The target is a DUF4351 domain-containing protein from the Cyanobacteriota/Melainabacteria group.

Target sequence: MATLKINPAKMKLIAGFVDVYLRLNAEEEILFKADIAQLEPEKEAVVMDIVTSWMEEGLRQGLQQGLQQGELAIVQLLLTQRIGTIPPELQEIVSQLSLAQLENLAKALLNFSSTEDLRNWLQQI

Starting minibinder sequence: SLSEEEEEEEIFAYYKLLRLKFIFRILREKERELRREGGGGEEEIKEVEEKLEITRELIDIVREMLQ

The two are predicted to dock like this:
């Protein structure tokens, strides 16, 4: 059995997406840091050192890959989670969508139940 | 046991799970406030609901990685 369950590339992609789409404001960041300090007060400094290093690397990689590629990867993860494996012909169409179209798809997929819903959505754009 | 890199990967994923759960809580509070005020538009509530659903999906993905 593989000893590593974490996919570092996927985690860095999720972290980049969260920073852009699910951003906390300054006051919320302070509240979040307070929550972390209460949960693991003895490990807070070590956790924050590791997190800071990973966030700096993830920001560099995400900015170099561009927002379209990052959004595409997240949308593909969300689609797979929601409706399972995507047929190759639909995956190719999704891969060619613009950033704006991918943002609209990310919202629309919340209502998808099957591959047919994705096919119909893609035909209307 | 885990290598140093694997341990850092687990710590990072765990931190992100905590952050996603916090984001979910904040978004739920924003939704409740918008509904209580009555003056918040349906568009704003819909945007918050969409973010809540996406956040839940991401929480599930990260939790599976940590199992």
């Amino acid at each position: 059995m593989a000893t590593l369950k974490i996919n570092p590339a996927k985690m860095k992609l999720i972290a980049g997406f969260v920073d852009v789409y699910l951003r906390l404001n300054a006051e919320e960041e302070i509240l979040f840091k307070a929550d972390i300090a209460q949960l693991e007060p003895e490990k807070e400094a070590v956790v924050m050192d590791i997190v800071t290093s990973w966030m700096e690397e993830g920001l560099r990689q995400g900015l170099q890959q561009g927002l379209q590629q990052g959004e595409l990867a997240i949308v593909q993860l969300l689609l797979t989670q929601r409706i399972g494996t995507i047929p190759p012909e639909l995956q190719e169409i999704v891969s060619q969508l613009s950033l704006a179209q991918l943002e609209n798809l990310a919202k629309a997929l919340l209502n998808f139940s099957s591959t047919e819903d994705l096919r119909n959505w893609l035909q209307q754009i | 046991s885990l290598s140093e890199e694997e341990e850092e990967e687990e710590i990072f994923a765990y931190y992100k799970l905590l952050r996603l759960k916090f984001i979910f809580r904040i978004l739920r509070e924003k939704e409740r406030e918008l509904r209580r005020e009555g003056g918040g538009g349906e568009e704003e509530i819909k945007e918050v609901e969409e973010k809540l659903e996406i956040t839940r999906e991401l929480i599930d993905i990260v939790r599976e990685m940590l199992q």

All structures and binding outcomes here are computational predictions, not measurements.

Round 1 makes K16L in the binder's first helix, and predicted binding is stronger. Lys16 lay against the target's Met11 and Ala15, whereas leucine meets Ile14 and Ala15. This patch is nonpolar, so it probably suits a hydrocarbon side chain better than one ending in a charge. The mutation is kept.

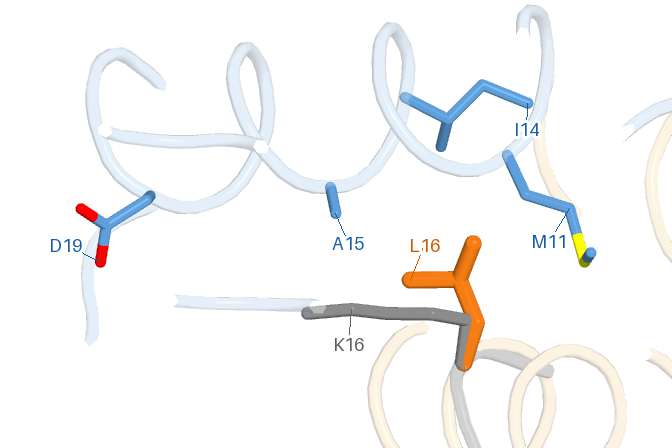
K16L beside target Met11, Ile14 and Ala15, with the old side chain gray, the new one orange and target residues blue. In every panel, a dashed line is a polar contact in that particular model; the discussion ignores those that don't recur across predictions.

Round 2 tries E6F+R19A+I23L+I61V, which makes predicted binding far weaker. Binder Arg19 had rested on target Leu24 and Phe32 and formed a salt bridge with Glu29. Alanine does neither, touching target Phe17 instead in a different binding pose. Losing the arginine is a plausible cause, though the changes at binder positions 23 and 61 also fall within the interface. The set is dropped.

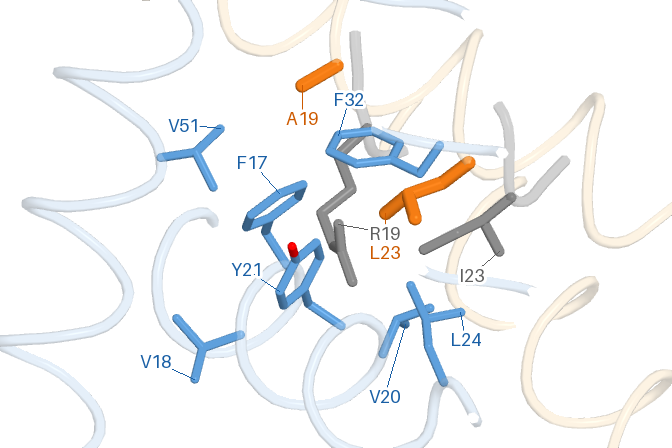
I23L and R19A near target Phe17, Val20, Leu24 and Phe32.

With E9A+E57L+M65E in round 3, predicted binding is stronger. On the binder's second helix, Glu65 keeps the methionine's contacts with target Lys10 and Met11, adding a salt bridge to that lysine and a hydrogen bond to the Asn7 backbone. Binder Leu57 trades a salt bridge with target Arg82 for nonpolar contact with Leu78, while Ala9 stays against target Ile6 and Trp54. Any of these could contribute, and all are carried forward.

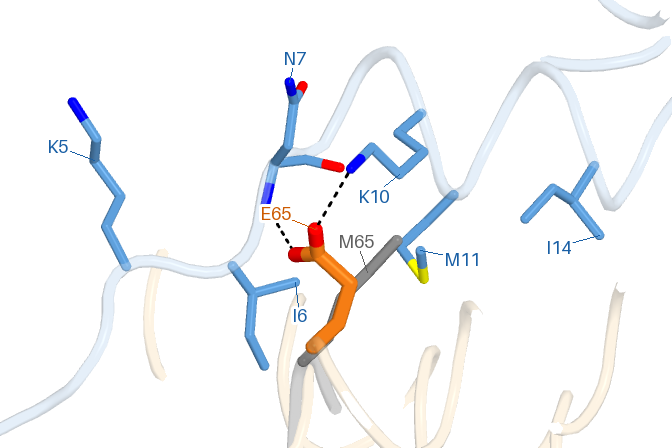
M65E with target Asn7, Lys10 and Met11.

Round 4 tests E5R alone, and predicted binding is essentially unchanged. Near the start of the first helix, the glutamate only grazed target Pro8 and Trp54, and arginine merely brushes Trp54. So loose a contact may explain why reversing the charge matters little. Glu5 stays.

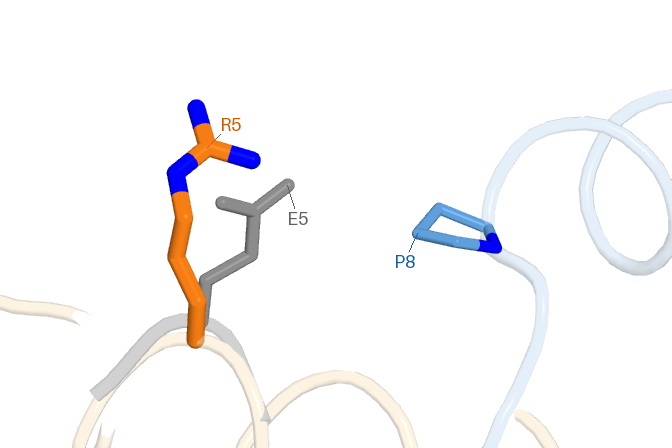
E5R near target Pro8.

In round 5, E5M+Y15M+L66P gives weaker predicted binding and is set aside. Binder Tyr15 sat among target Phe32, Met48 and Val51; methionine keeps Val51 but otherwise shifts to Ile36 and Val47. The aromatic ring may fill this site better, although proline could also disturb the end of the second helix.

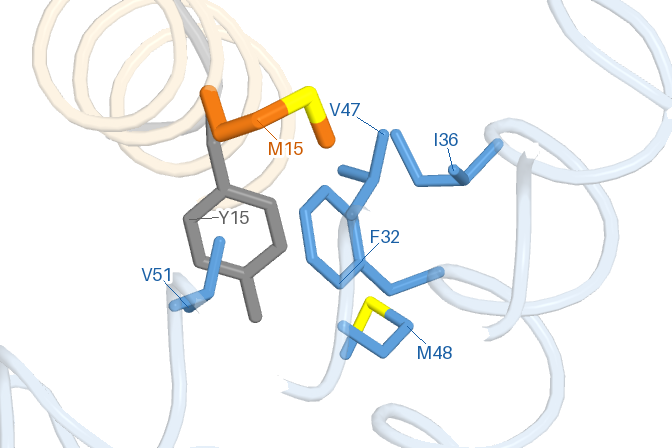
Y15M among target Phe32, Ile36, Val47, Met48 and Val51.

Round 6 brings E8L+R19N+I26V+Q67H, and predicted binding is weaker than for the best design so far. Binder Leu8 still touches target Ile50 but cannot make the glutamate's hydrogen bond to Trp54. Binder Asn19 retains target Phe32 while losing Leu24 and the Glu29 salt bridge. These losses seem the likelier causes, since the other mutations leave their contacts as they were.

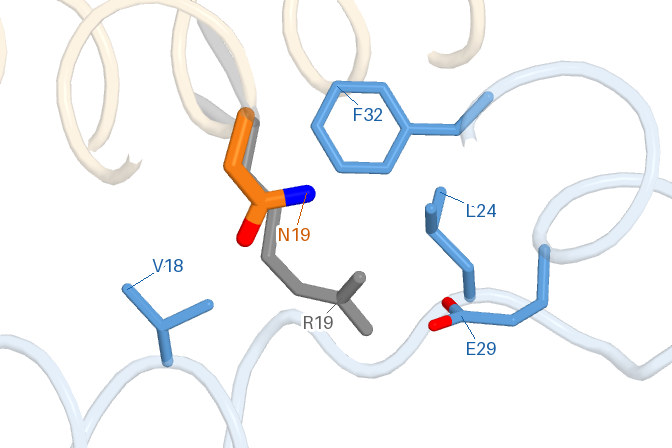
R19N facing target Leu24, Glu29 and Phe32.

A9V, in round 7, leaves predicted binding about the same. Valine keeps the alanine's contacts with target Ile6 and Trp54 and also reaches Pro8. There appears to be room for the extra bulk but little reward for it, so the binder retains Ala9.

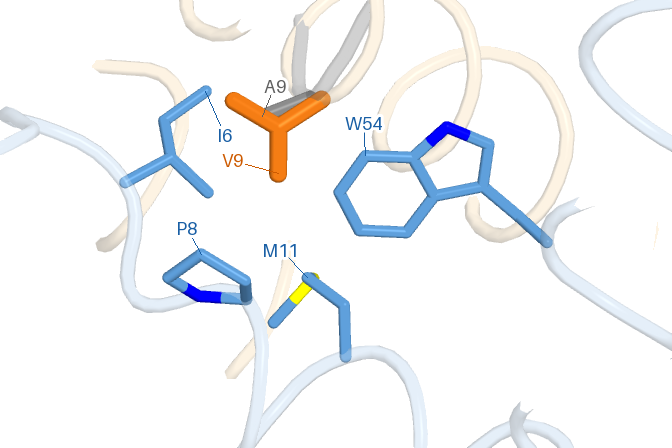
A9V beside target Ile6, Pro8 and Trp54.

Round 8 combines A9E+F12Y+F22S+L57I, and predicted binding comes out weaker. Binder Phe12 was nestled among target Met11, Ala15, Val51, Trp54 and Met55, but tyrosine meets only Ile50 and Trp54, perhaps because its hydroxyl fits poorly in that nonpolar pocket. Binder Ser22 gains a hydrogen bond to target Asp35 while giving up the ring's contacts with Leu24, Glu28 and Leu31. Either change could be costly, and nothing is kept.

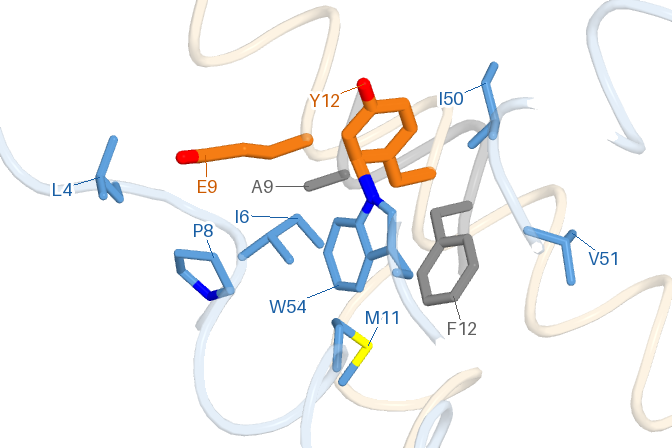
F12Y and A9E with target Ile6, Pro8, Met11, Ile50 and Trp54.

For F22Y+E50V+L58R in round 9, predicted binding is much weaker. Binder Leu58 lay against target Ile14, Phe17 and Leu78; arginine loses Leu78 and brings a charge into hydrophobic surroundings, which is probably unfavorable. Binder Val50 lets go of target Lys107 and Leu110, and Tyr22 exchanges contact with target Leu31 for a hydrogen bond to the Glu28 backbone. Other second-helix contacts also disappear, and the set is rejected.

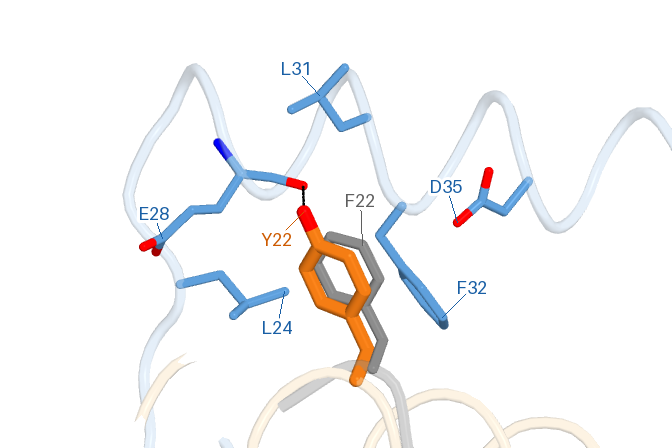
F22Y against target Leu24, Glu28, Leu31 and Phe32.

Round 10 introduces E53V+L57I+E65A, with weaker predicted binding as the result. Binder Val53 still touches target Leu110 but loses the Arg82 salt bridge, and Ala65 forfeits the polar links to target Lys10 and Asn7. Binder Ile57 extends its contacts to target Gln81 and Arg82, apparently without making up the difference. The round 3 design remains the best so far.

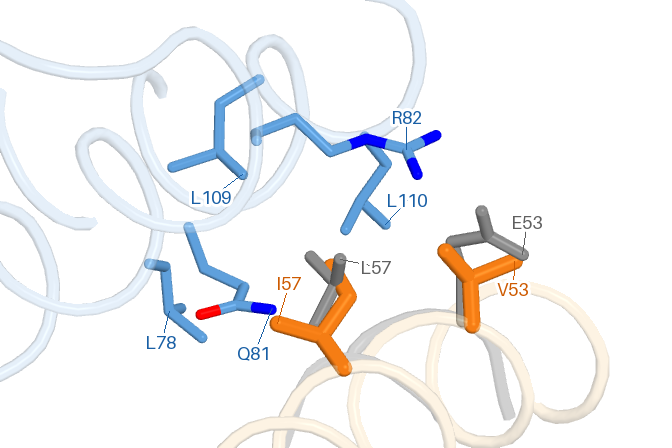
L57I and E53V near target Leu78, Gln81, Arg82 and Leu110.

In round 11, I11K+E53I+D60N makes predicted binding far weaker and is discarded. Binder Ile11 covered target Val47 and Ile50, a nonpolar surface poorly suited to lysine, which only skims Val46 and Ile50. Binder Ile53 also gives up the salt bridge to target Arg82. Both losses may matter, whereas position 60 hardly engages the target before or after.

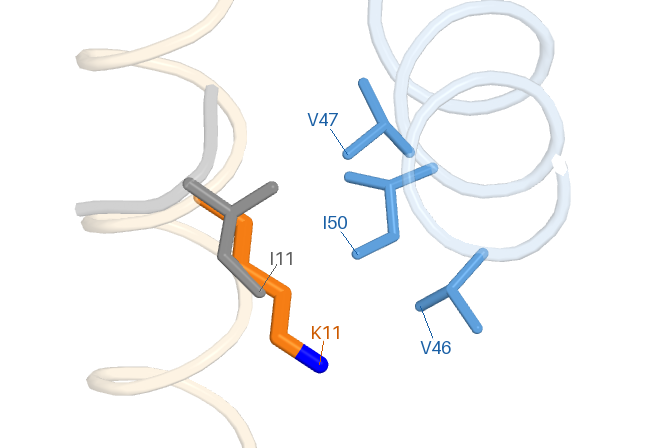
I11K beside target Val46, Val47 and Ile50.

Round 12 applies E5R+L18F+K21Q+K30R, and predicted binding is stronger. Binder Phe18 keeps the leucine's contacts with target Phe32, Ile36 and Leu39, and its broader ring also reaches Asp35. Binder Arg5 now lies on target Trp54 and pairs with Glu57, despite the like charge of Lys12 nearby. Neither Gln21 nor Arg30 holds a steady contact, so the old Lys30 salt bridge to target Glu28 is gone. E5R alone made no difference, which suggests that Phe18 or the combination is responsible. All four mutations are carried forward.

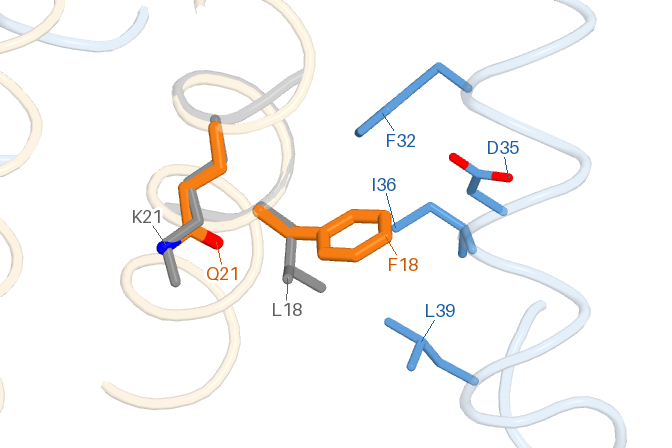
L18F and K21Q with target Phe32, Asp35, Ile36 and Leu39.

With E6I+E8S+F12Y+I23D in round 13, predicted binding is much weaker. Tyrosine at binder position 12 again loses most of the phenylalanine's pocket, touching only target Trp54 and Leu59. Binder Ser8 no longer reaches target Ile50 or Trp54, and Asp23 puts a charge beside target Leu22 while losing Leu24. The damage is plausibly shared, and none of these is retained.

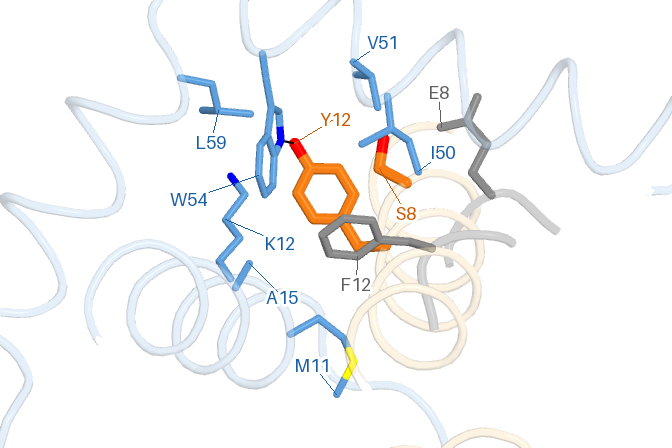
F12Y and E8S among target Met11, Ile50, Trp54 and Leu59.

Round 14 makes I54V, and predicted binding holds about level. The smaller side chain still meets target Phe17 and Leu110, so the isoleucine's extra carbon seems dispensable. With no clear gain, the binder keeps Ile54.

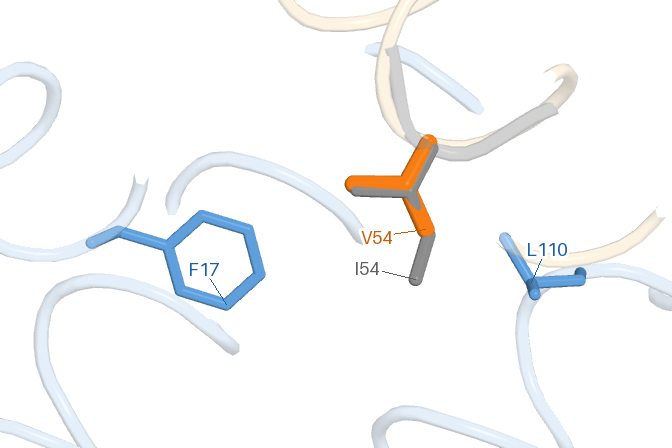
I54V with target Phe17 and Leu110.

E8H+E10M+K51V, in round 15, yields weaker predicted binding and is not adopted. Binder His8 stays against target Ile50 and Trp54 but lacks the hydrogen bond, and Val51 hardly reaches target Leu22, where the longer lysine rested. Binder Met10 touches target Ile6 as the glutamate did. The salt bridge from binder Arg5 to target Glu57 also goes, so several small losses may add up.

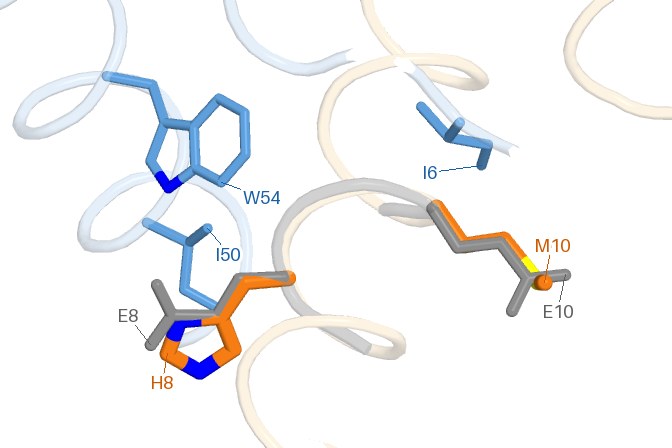
E8H and E10M near target Ile6, Ile50 and Trp54.

Round 16 tests S3N, with no appreciable change in predicted binding. Neither side chain engages the target steadily from this N-terminal loop. The neighboring binder Leu2 picks up target Leu4 to no evident benefit, and Ser3 stays.

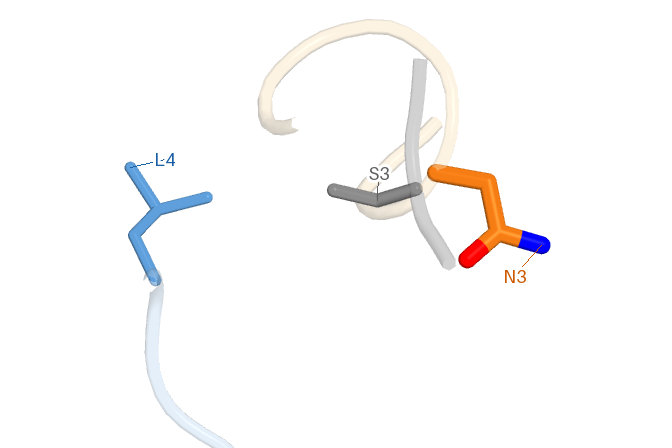
S3N near target Leu4.

After E50D in round 17, predicted binding is much the same. Aspartate preserves both the negative charge and the contact with target Leu110, which probably explains why this second-helix position tolerates the shorter side chain. Glu50 is retained.

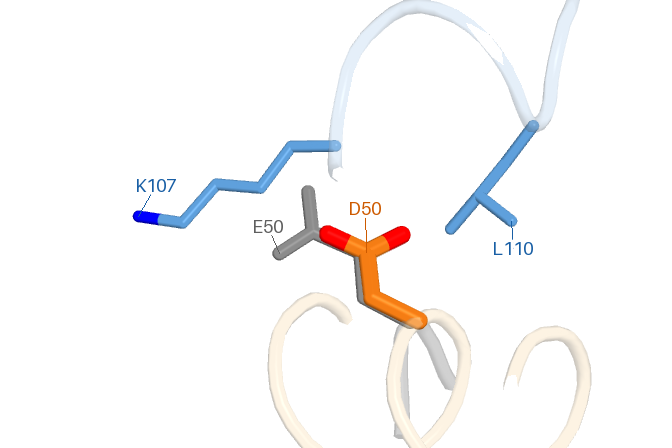
E50D beside target Lys107 and Leu110.

Round 18 tries E53R+E64R+L66R, and predicted binding is far weaker. At binder position 53, the salt bridge with target Arg82 becomes a close approach of positive charges, a likely penalty despite new hydrogen bonds to target Asn111 and the Leu110 backbone. Binder Arg64 also loses the glutamate's hydrogen bond to target Gln81, while position 66 remains peripheral. The set is dropped.

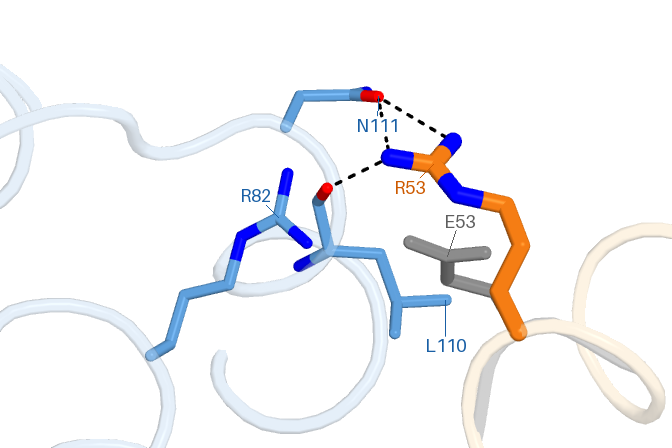
E53R with target Arg82, Leu110 and Asn111.

In round 19, Y15S+L16S+R19N+E64Q leaves predicted binding much weaker than for the best design so far. The smaller polar residues at binder positions 15, 16 and 19 abandon contacts with target Met11, Ile14, Phe32 and Met48, along with the Glu29 salt bridge. The pose shifts, bringing all three near target Trp54. Removing so much of the first helix's binding face probably unseats it, although no single mutation can be blamed.

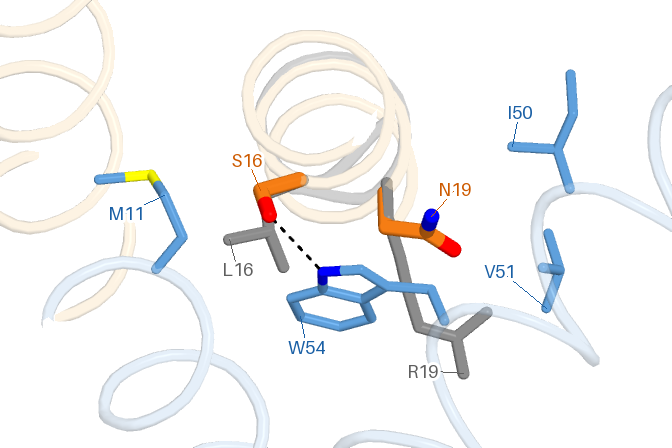
R19N and L16S near target Val51 and Trp54, with the old binder laid onto the new pose.

The best design overall comes from round 12. It carries E5R+E9A+K16L+L18F+K21Q+K30R+E57L+M65E, and its predicted binding is far stronger than that of the starting design, with a confidently modelled interface.

Final sequence: SLSEREEEAEIFAYYLLFRLQFIFRILRERERELRREGGGGEEEIKEVEEKLEITRLLIDIVREELQ

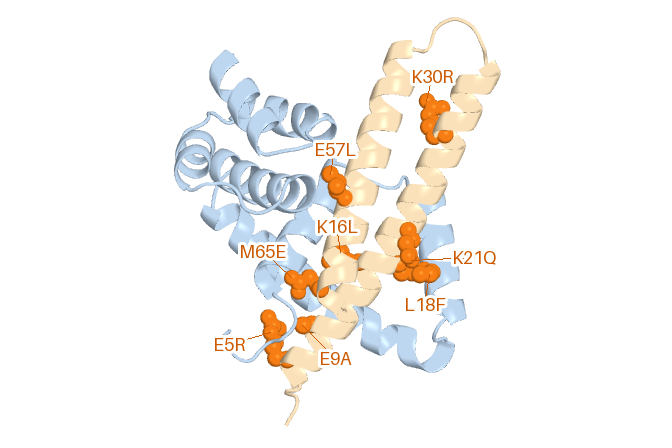
The whole final complex, with the target pale blue, the binder pale orange and side chains that differ from the start as orange spheres.

For this target, the predictions favor a broad hydrophobic face spread over both binder helices. On the first, that means Phe12 in the pocket around target Met11, Val51 and Trp54, aromatic rings at positions 15, 18 and 22 around target Phe32, and aliphatic side chains at 11, 16 and 23. Leucine at 16 is the only gain traced to a single mutation; the other preferences are inferred from combined changes and their contacts. On the second helix, aliphatic residues at 54, 57, 58 and 61 cover target Ile14, Phe17, Leu77, Leu78 and Leu110.

Around that face, the favored designs match polar partners: binder Arg19 with target Glu29, and binder glutamates at 8, 53, 64 and 65 with target Trp54, Arg82, Gln81 and Lys10, respectively. Binder positions 3, 9, 50 and 54 tolerate the conservative swaps tried. The predictions argue against charges at binder positions 11, 23 and 58, tyrosine at 12, smaller side chains at 15, 19 and 22, and a positive residue at 53 facing the target's Arg82.